# Designing a nanobody against a nematode BTB protein

The target is a BTB domain-containing protein from Pristionchus fissidentatus: MFYGDFQEKGKEEIELKDVSHEEFIELLYVIYPSYRPISMYTYRFIADLADRFQMKYAMDRVEEYLTRAWAVNTMQKLVVADEFRLDVLKMHCLQKYTSLKEIKALESLPEFKAFSHETKSAFCLRLLELIE

The starting nanobody, numbered sequentially along its chain, is: QVQLQESGGGLVQAGGSLRLSCAVSGITFSEAVMYWYRQAPGKQRELVAIIFKDGLTNYADSAKGRFTISRDNTKNTVYLQMDNLKPEDTAVYYCNAEYKGKDYWGQGTQVTVSS

In silico complex, binder last:
Amino acid sequence: MFYGDFQEKGKEEIELKDVSHEEFIELLYVIYPSYRPISMYTYRFIADLADRFQMKYAMDRVEEYLTRAWAVNTMQKLVVADEFRLDVLKMHCLQKYTSLKEIKALESLPEFKAFSHETKSAFCLRLLELIE
Amino acid sequence: QVQLQESGGGLVQAGGSLRLSCAVSGITFSEAVMYWYRQAPGKQRELVAIIFKDGLTNYADSAKGRFTISRDNTKNTVYLQMDNLKPEDTAVYYCNAEYKGKDYWGQGTQVTVSS
């Protein structure tokens, strides 16, 4: 049981600050054999919690969701991919940009300016692919 | 034959509002990135607003907070809502579609803001 494992690892008392019980329950639904899907309303906090608790399975589910999610725009997907180093999602998103003009149009966005140098380098490689 | 037809321009007093429309035919509109540009007399054409295929928007500094770009993919139309207009917004406004690596332009609509 996830709670059981949690308490075994926490023989030292561990305070779960800044975790709502509703958000934690949603994380539990993702990692146990339930059929509750990740949604546009849940992916962000599930990613945050999966990262905080080092839950690779839950993070993989977030990446799978975002790869197919039509309700989340490509820039918001890239923000998550950059923050959590989700390379599969990052490469998927970059392929959605199909012209030099389109990529240049992103340059002044606050989200683009905040990207890591790794993600900005990936944009540069995408630009080189489009020049051919 | 790709066609872009702007409408909604005209004369308005400073502080007023206008809504521009651009109807697009001859392409799969949902796959186009849509732009609004403007050109004042004696000045270079400048970007005003962008709306991407997935609805993400970006604005020139001069438009932020006053202008709103939107699209309706069921009507193949992009809009520019312009609020709190100033005399310096006086220009010909152009709709531009980027589709499969090619640019398509409308003929422009005049916006004149009187003091």
């Amino acid at each position: 049981m996830f709670y059981g494992d949690f308490q075994e690892k926490g023989k030292e008392e561990i305070e779960l600050k800044d975790v709502s019980h509703e958000e934690f329950i949603e994380l539990l639904y993702v990692i146990y054999p339930s059929y509750r899907p990740i949604s546009m309303y849940t992916y962000r906090f599930i990613a945050d919690l999966a990262d905080r608790f080092q839950m690779k399975y839950a993070m993989d589910r977030v990446e799978e969701y975002l790869t197919r999610a039509w309700a989340v725009n490509t820039m918001q997907k890239l923000v998550v991919a950059d923050e959590f180093r989700l390379d599969v999602l990052k490469m998927h998103c970059l392929q959605k940009y199909t012209s030099l003009k389109e990529i240049k149009a992103l340059e002044s966005l606050p989200e683009f300016k905040a990207f890591s140098h790794e993600t900005k380098s990936a944009f540069c490689l995408r630009l080189l692919e489009l020049i051919e | 034959q790709v066609q872009l037809q702007e409408s909604g321009g005209g004369l308005v007093q400073a502080g007023g509002s206008l809504r521009l429309s651009c109807a697009v035919s001859g392409i799969t509109f949902s796959e186009a990135v849509m732009y609004w540009y403007r050109q004042a007399p004696g000045k270079q054409r400048e970007l005003v607003a962008i709306i991407f295929k997935d609805g993400l928007t970006n604005y020139a500094d001069s438009a932020k907070g006053r202008f709103t770009i939107s699209r309706d993919n069921t009507k193949n139309t992009v809009y520019l809502q312009m609020d709190n207009l100033k005399p310096e917004d006086t220009a010909v406004y152009y709709c531009n579609a980027e589709y499969k690596g090619k640019d398509y332009w409308g003929q422009g609509t005049q916006v004149t803001v009187s003091s």

Every structure and binding outcome here is computed, not measured.

1. How do the nanobody substitutions valine 33 to isoleucine and asparagine 96 to proline look for binding? Poor: predicted binding deteriorates sharply. In the parent, the best design so far, Val33 rests against target Glu102 and Asn96 hydrogen-bonds to target Lys101. The variant has no reliable pose. Proline cannot replace that hydrogen bond and may distort CDR3, but either substitution could be responsible.

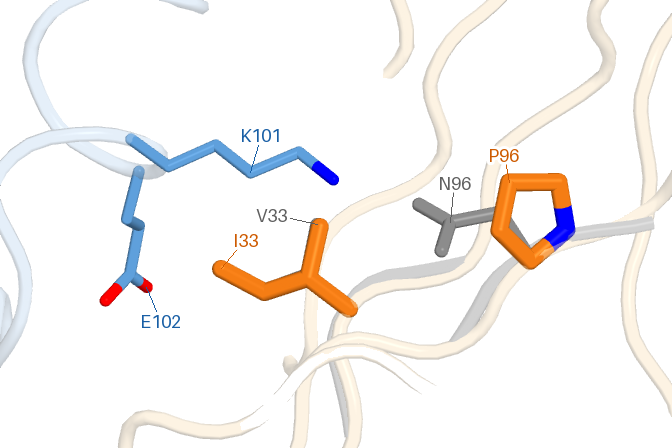
Valine 33 to isoleucine and asparagine 96 to proline, overlaid on the parent's pose near target Lys101 and Glu102, with old side chains gray, new ones orange and target residues blue. Only one of the repeated predictions is pictured each time, with dashes for its possible hydrogen bonds; the description keeps to bonds found in a majority of the models.

2. Does tyrosine 35 to asparagine compromise binding relative to the parent? Yes, severely, according to the prediction. Tyr35 lies against target Lys101, and without it the nanobody finds no convincing position. An aromatic ring makes a good surface for lysine's long side chain, and asparagine is probably too short to provide one.

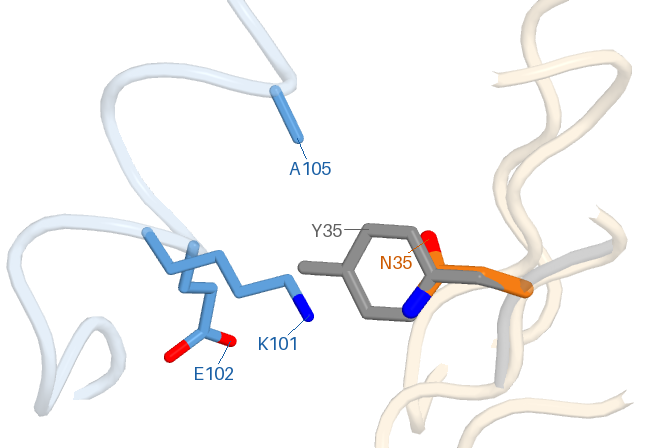
Tyrosine 35 to asparagine, overlaid on the parent's pose, with target Lys101, Glu102 and Ala105.

3. Plainly put, does pairing leucine 56 to serine with glycine 101 to serine help or harm? It harms predicted binding a great deal. Leu56 makes a hydrophobic contact with target Met75, while the nanobody's Gly101 has no consistent contact. The variant's placement is uncertain. Losing the greasy side chain is a plausible cause, though replacing a flexible CDR3 glycine could also matter.

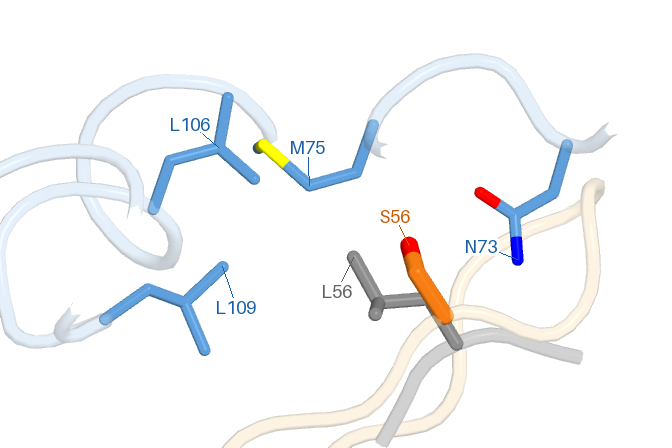
Leucine 56 to serine, with target Asn73, Met75, Leu106 and Leu109.

4. After aspartate 54 to asparagine, does the nanobody attach better than before? No, it is predicted to attach far less well. Asp54 sits against target Asn73 and hydrogen-bonds to both the backbone and side chain of target Thr74. Asparagine is almost the same shape, yet gives no dependable pose. This suggests that the site needs the charged carboxylate, whose two oxygens both accept hydrogen bonds.

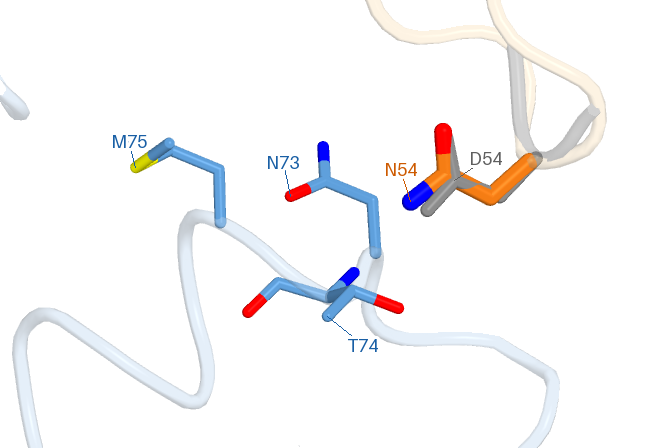
Aspartate 54 to asparagine, overlaid on the parent's pose, with target Asn73, Thr74 and Met75.

5. Is the variant with aspartate 54 to threonine and glutamate 98 to asparagine affinity-enhancing, affinity-reducing or neutral? Strongly affinity-reducing, by prediction. Asp54 anchors the parent at target Thr74, while Glu98 hydrogen-bonds to target Ser99 and leans on target Lys101. With both acids gone, no clear binding mode emerges, and their separate shares of the loss are unknown.

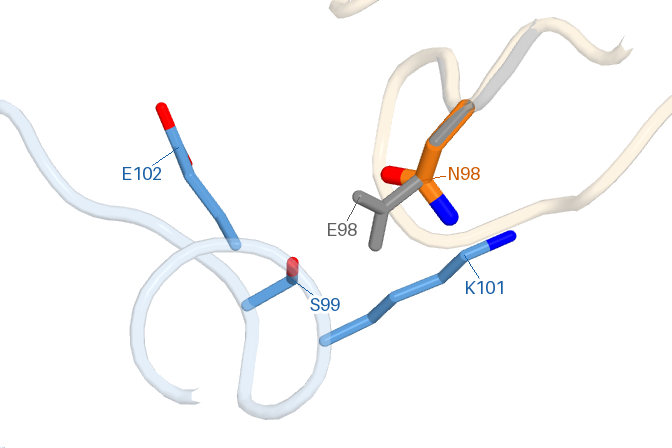
Glutamate 98 to asparagine, overlaid on the parent's pose, with target Ser99, Lys101 and Glu102.

6. How does tyrosine 35 to aspartate, together with glutamate 98 to asparagine, look for binding? Poor, with a steep predicted decline. Both original side chains touch target Lys101, and the variant cannot be placed with confidence. Aspartate might seem a natural partner for lysine, but any attraction it offers appears insufficient with the ring and the glutamate both removed.

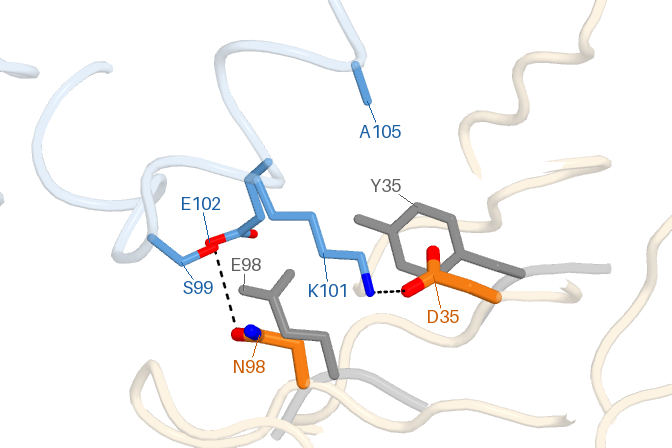
Tyrosine 35 to aspartate and glutamate 98 to asparagine, with target Ser99, Lys101, Glu102 and Ala105.

7. Do lysine 53 to glycine and asparagine 58 to serine compromise binding? Yes, the predicted loss is large. Lys53 forms a salt bridge with target Glu102. Asn58 hydrogen-bonds to target Ser108 and the backbone of target Ala105, and touches target Leu109. The variant lacks a trustworthy pose, perhaps because shrinking both residues leaves CDR2 too little surface against the target.

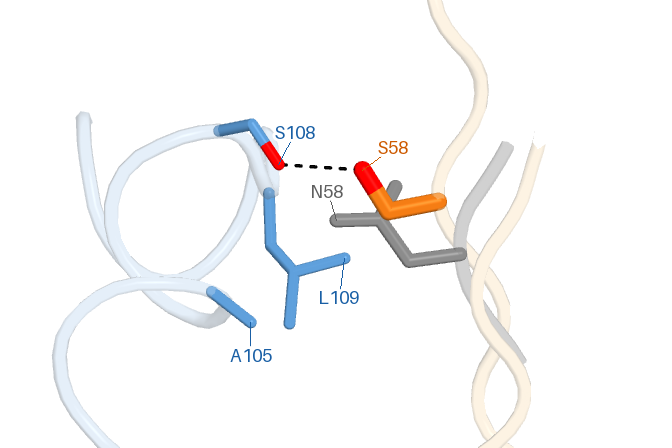
Asparagine 58 to serine, with target Ala105, Ser108 and Leu109.

8. Does aspartate 54 to tyrosine help or harm? It does heavy harm to modelled binding. The parent's hydrogen bonds to target Thr74 give way to an unresolved pose. Tyrosine can hydrogen-bond too, but its hydroxyl is uncharged and sits beyond a bulky ring, so it probably cannot stand in for the compact acid.

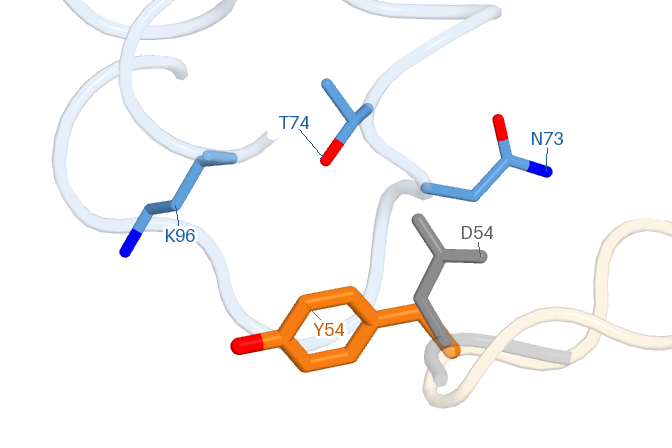
Aspartate 54 to tyrosine, overlaid on the parent's pose, with target Asn73, Thr74 and Lys96.

9. With phenylalanine 52 to valine and asparagine 58 to serine, does the nanobody attach better? No, it is expected to attach much less well. Phe52 spans target Glu102, Ala105 and Leu106, and Asn58 meets the same helix at Ala105. No credible arrangement replaces these contacts. Valine likely leaves a gap where the ring was, although the serine may contribute to the loss.

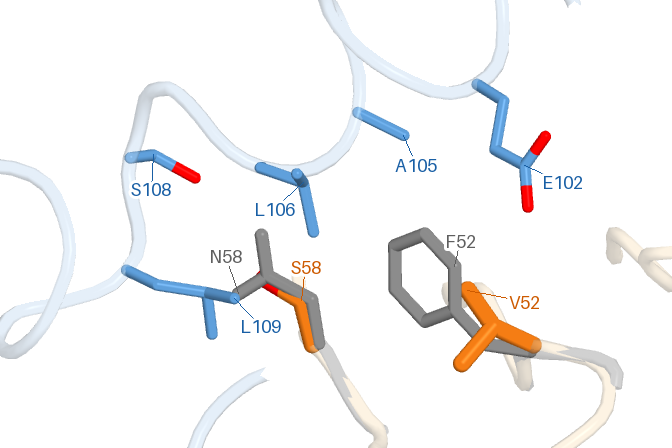
Phenylalanine 52 to valine and asparagine 58 to serine, overlaid on the parent's pose, with target Glu102, Ala105, Leu106, Ser108 and Leu109.

10. How should we classify aspartate 54 to phenylalanine combined with asparagine 58 to phenylalanine? As markedly affinity-reducing in the prediction. Neither ring can make the parent's side-chain hydrogen bonds to target Thr74, Ala105 and Ser108, and the pose becomes doubtful. Since other replacements for Asp54 are damaging by themselves, this says little about position 58.

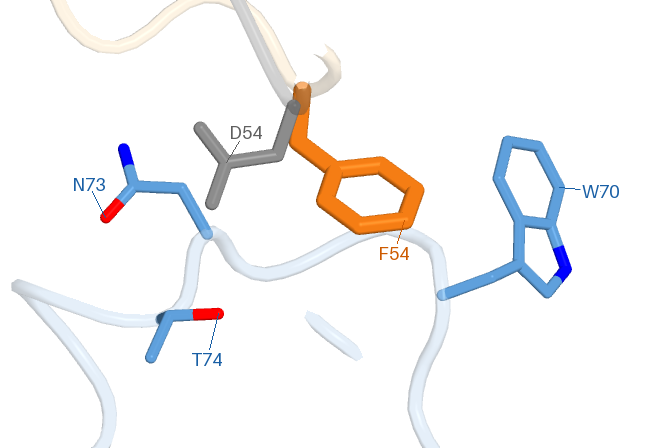
Aspartate 54 to phenylalanine, overlaid on the parent's pose, with target Trp70, Asn73 and Thr74.

11. How do valine 33 to threonine and lysine 53 to tryptophan look for binding? Promising: predicted binding improves. Thr33 keeps valine's contact with target Glu102 and adds a hydrogen bond to it. Trp53 gives up the salt bridge but lies against both Glu102 and Lys96 of the target, and the nanobody's Phe52 now also reaches target Tyr97. A hydroxyl and a broad ring together seem to outweigh the lost charge pair, though neither is tested alone. This variant becomes the parent.

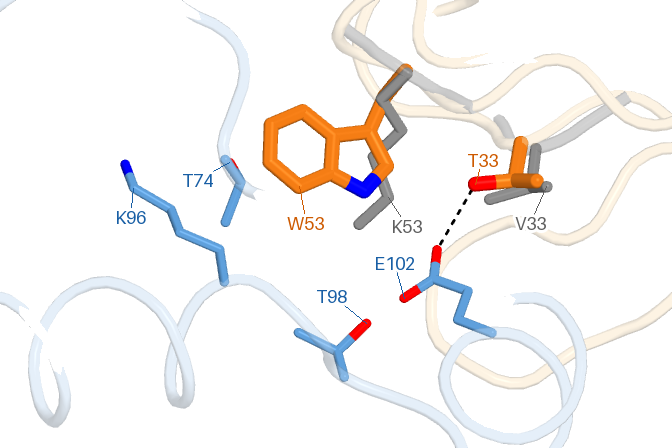
Valine 33 to threonine and lysine 53 to tryptophan, with target Thr74, Lys96, Thr98 and Glu102.

12. Do tyrosine 35 to phenylalanine and isoleucine 50 to aspartate compromise binding relative to the new parent? Yes, predicted binding falls a long way. Phe35 still rests on target Lys101, but Asp50 only grazes target Ala105, which Ile50 sat against. Putting a charge beside that nonpolar methyl group is the likelier problem, although the missing tyrosine hydroxyl cannot be ruled out.

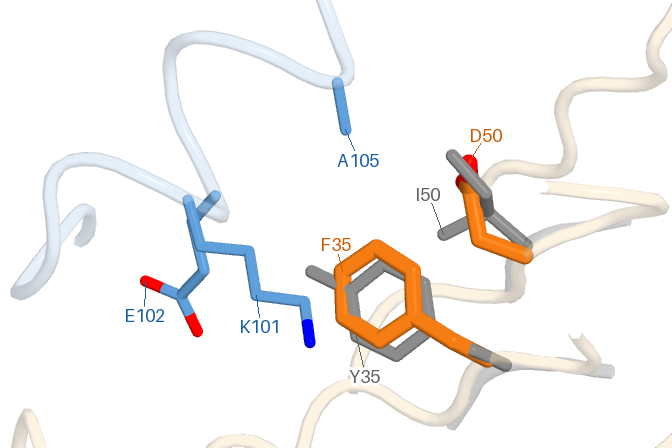
Tyrosine 35 to phenylalanine and isoleucine 50 to aspartate, with target Lys101, Glu102 and Ala105.

13. Put simply, does glutamate 98 to aspartate help or harm? It helps predicted binding. Like the glutamate, Asp98 hydrogen-bonds to target Ser99, touches target Lys101 and sits near the like charge of target Glu102, so its own contacts do not explain the gain. The nanobody's Tyr37 picks up a hydrogen bond to that lysine, hinting that the shorter acid lets its neighbors settle more favorably. Asp98 is carried forward.

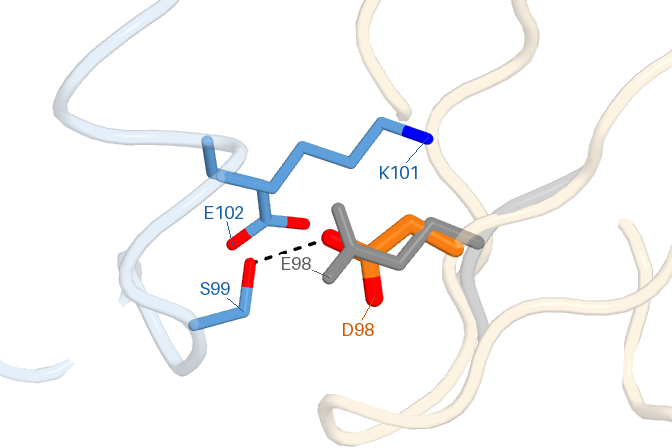
Glutamate 98 to aspartate, with target Ser99, Lys101 and Glu102.

14. After aspartate 54 to asparagine and leucine 56 to histidine, does the nanobody attach better? No, the computed attachment is far weaker. The parent holds target Asn73 and Thr74 through Asp54, and target Met75 through Leu56, whereas the variant has no settled pose. Asn54 alone had this effect earlier, so the histidine is hard to judge.

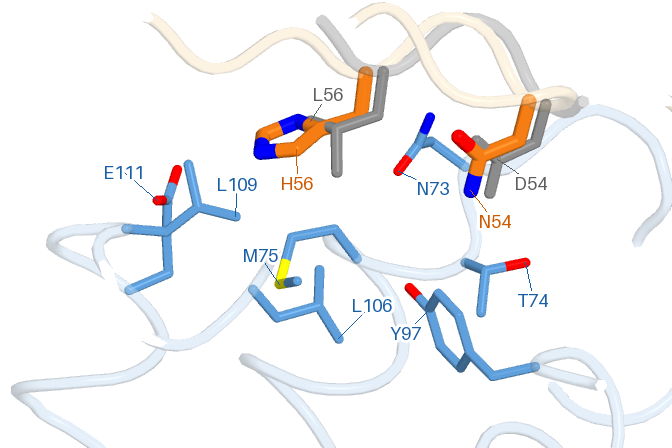
Aspartate 54 to asparagine and leucine 56 to histidine, with target Asn73, Thr74, Met75, Tyr97, Leu106, Leu109 and Glu111.

15. Is leucine 56 to phenylalanine, paired with asparagine 58 to isoleucine, affinity-enhancing, affinity-reducing or neutral? Affinity-enhancing, as modelled. Phe56 keeps the contact with target Met75 and extends to target Asn73 and Leu109. Ile58 trades asparagine's two hydrogen bonds for nonpolar contact with target Ala105, and still touches Leu109. Meanwhile, the nanobody's Ile50 and Phe52 lose touch with Ala105. Covering this hydrophobic patch appears to be worth more than the lost interactions, and both substitutions join the parent.

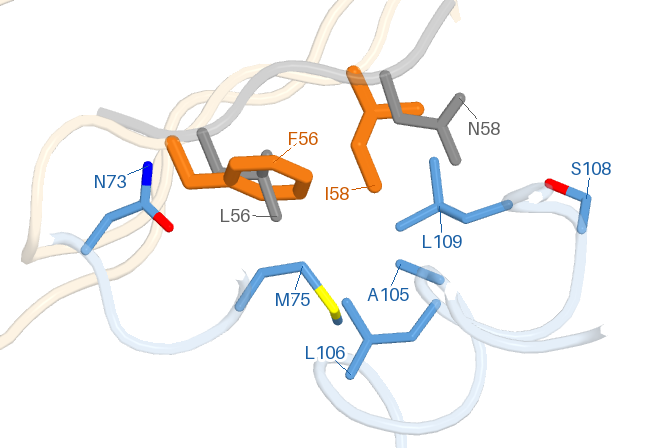
Leucine 56 to phenylalanine and asparagine 58 to isoleucine, with target Asn73, Met75, Ala105, Leu106, Ser108 and Leu109.

16. How do tyrosine 35 to serine and aspartate 54 to glutamate look for binding? Poor: predicted binding deteriorates, though less drastically than in the earlier losses. Ser35 has no lasting contact where tyrosine met target Lys101. Glu54 preserves the contact with target Asn73 and both hydrogen bonds to target Thr74, consistent with the carboxylate being what matters. Elsewhere, Asp98 slips off target Lys101 and Phe56 off target Asn73, while Ile50 regains target Ala105 and Ile58 reaches target Leu106. A less enclosed lysine may explain the decline, but the longer acid could share the blame. The parent stays.

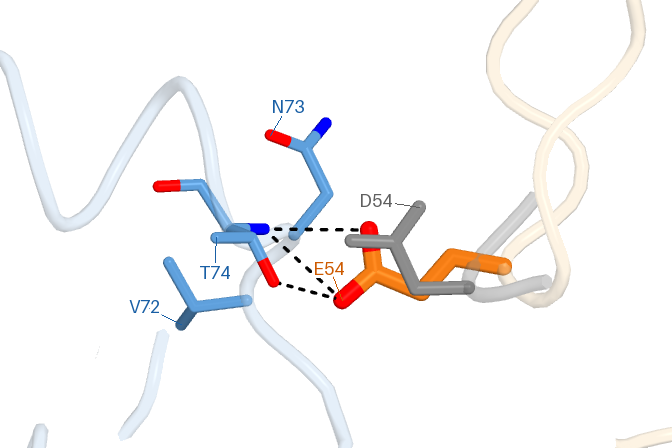
Aspartate 54 to glutamate, with target Val72, Asn73 and Thr74.

The best design overall is variant 15, which carries Thr33, Trp53, Phe56, Ile58 and Asp98. It has a confidently modelled interface and is predicted to bind far better than the starting nanobody.

Its sequence is: QVQLQESGGGLVQAGGSLRLSCAVSGITFSEATMYWYRQAPGKQRELVAIIFWDGFTIYADSAKGRFTISRDNTKNTVYLQMDNLKPEDTAVYYCNADYKGKDYWGQGTQVTVSS

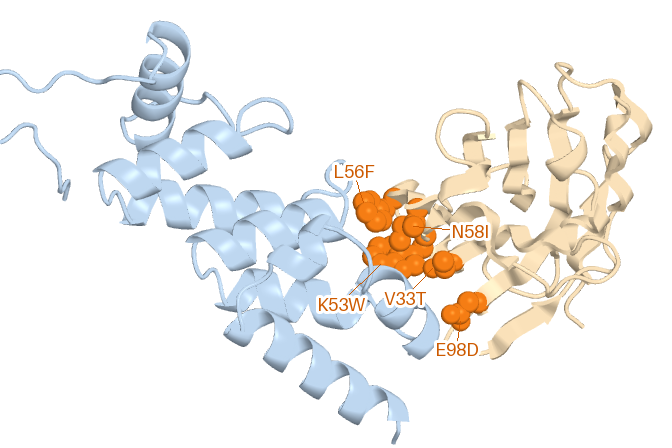
The final complex, with the target pale blue, the nanobody pale orange and the side chains that differ from the start as orange spheres.

So what does this target want from a binder? The predictions favor an acid at nanobody position 54, preferably the original aspartate, to hydrogen-bond with target Thr74. They also favor surrounding target Lys101 with the ring of Tyr35, a hydrogen bond from Asn96, a salt bridge from Asp103 and a short acid at 98 that also bonds to target Ser99.

Around target Glu102, the preferred combination is a small hydrogen-bond donor at 33 and aromatics at 52 and 53, with Phe52 extending to target Tyr97 and Leu106, and Trp53 to target Lys96. The patch formed by target Met75, Ala105 and Leu109 suits substantial hydrophobic side chains, here Phe56 and Ile58.

The predictions argue against an uncharged residue at 54 or a small polar one at 35. On the weaker evidence of paired substitutions, they also discourage shrinking 52, 53, 56 or 58, adding a charge at 50, removing the acid at 98 and placing proline at 96.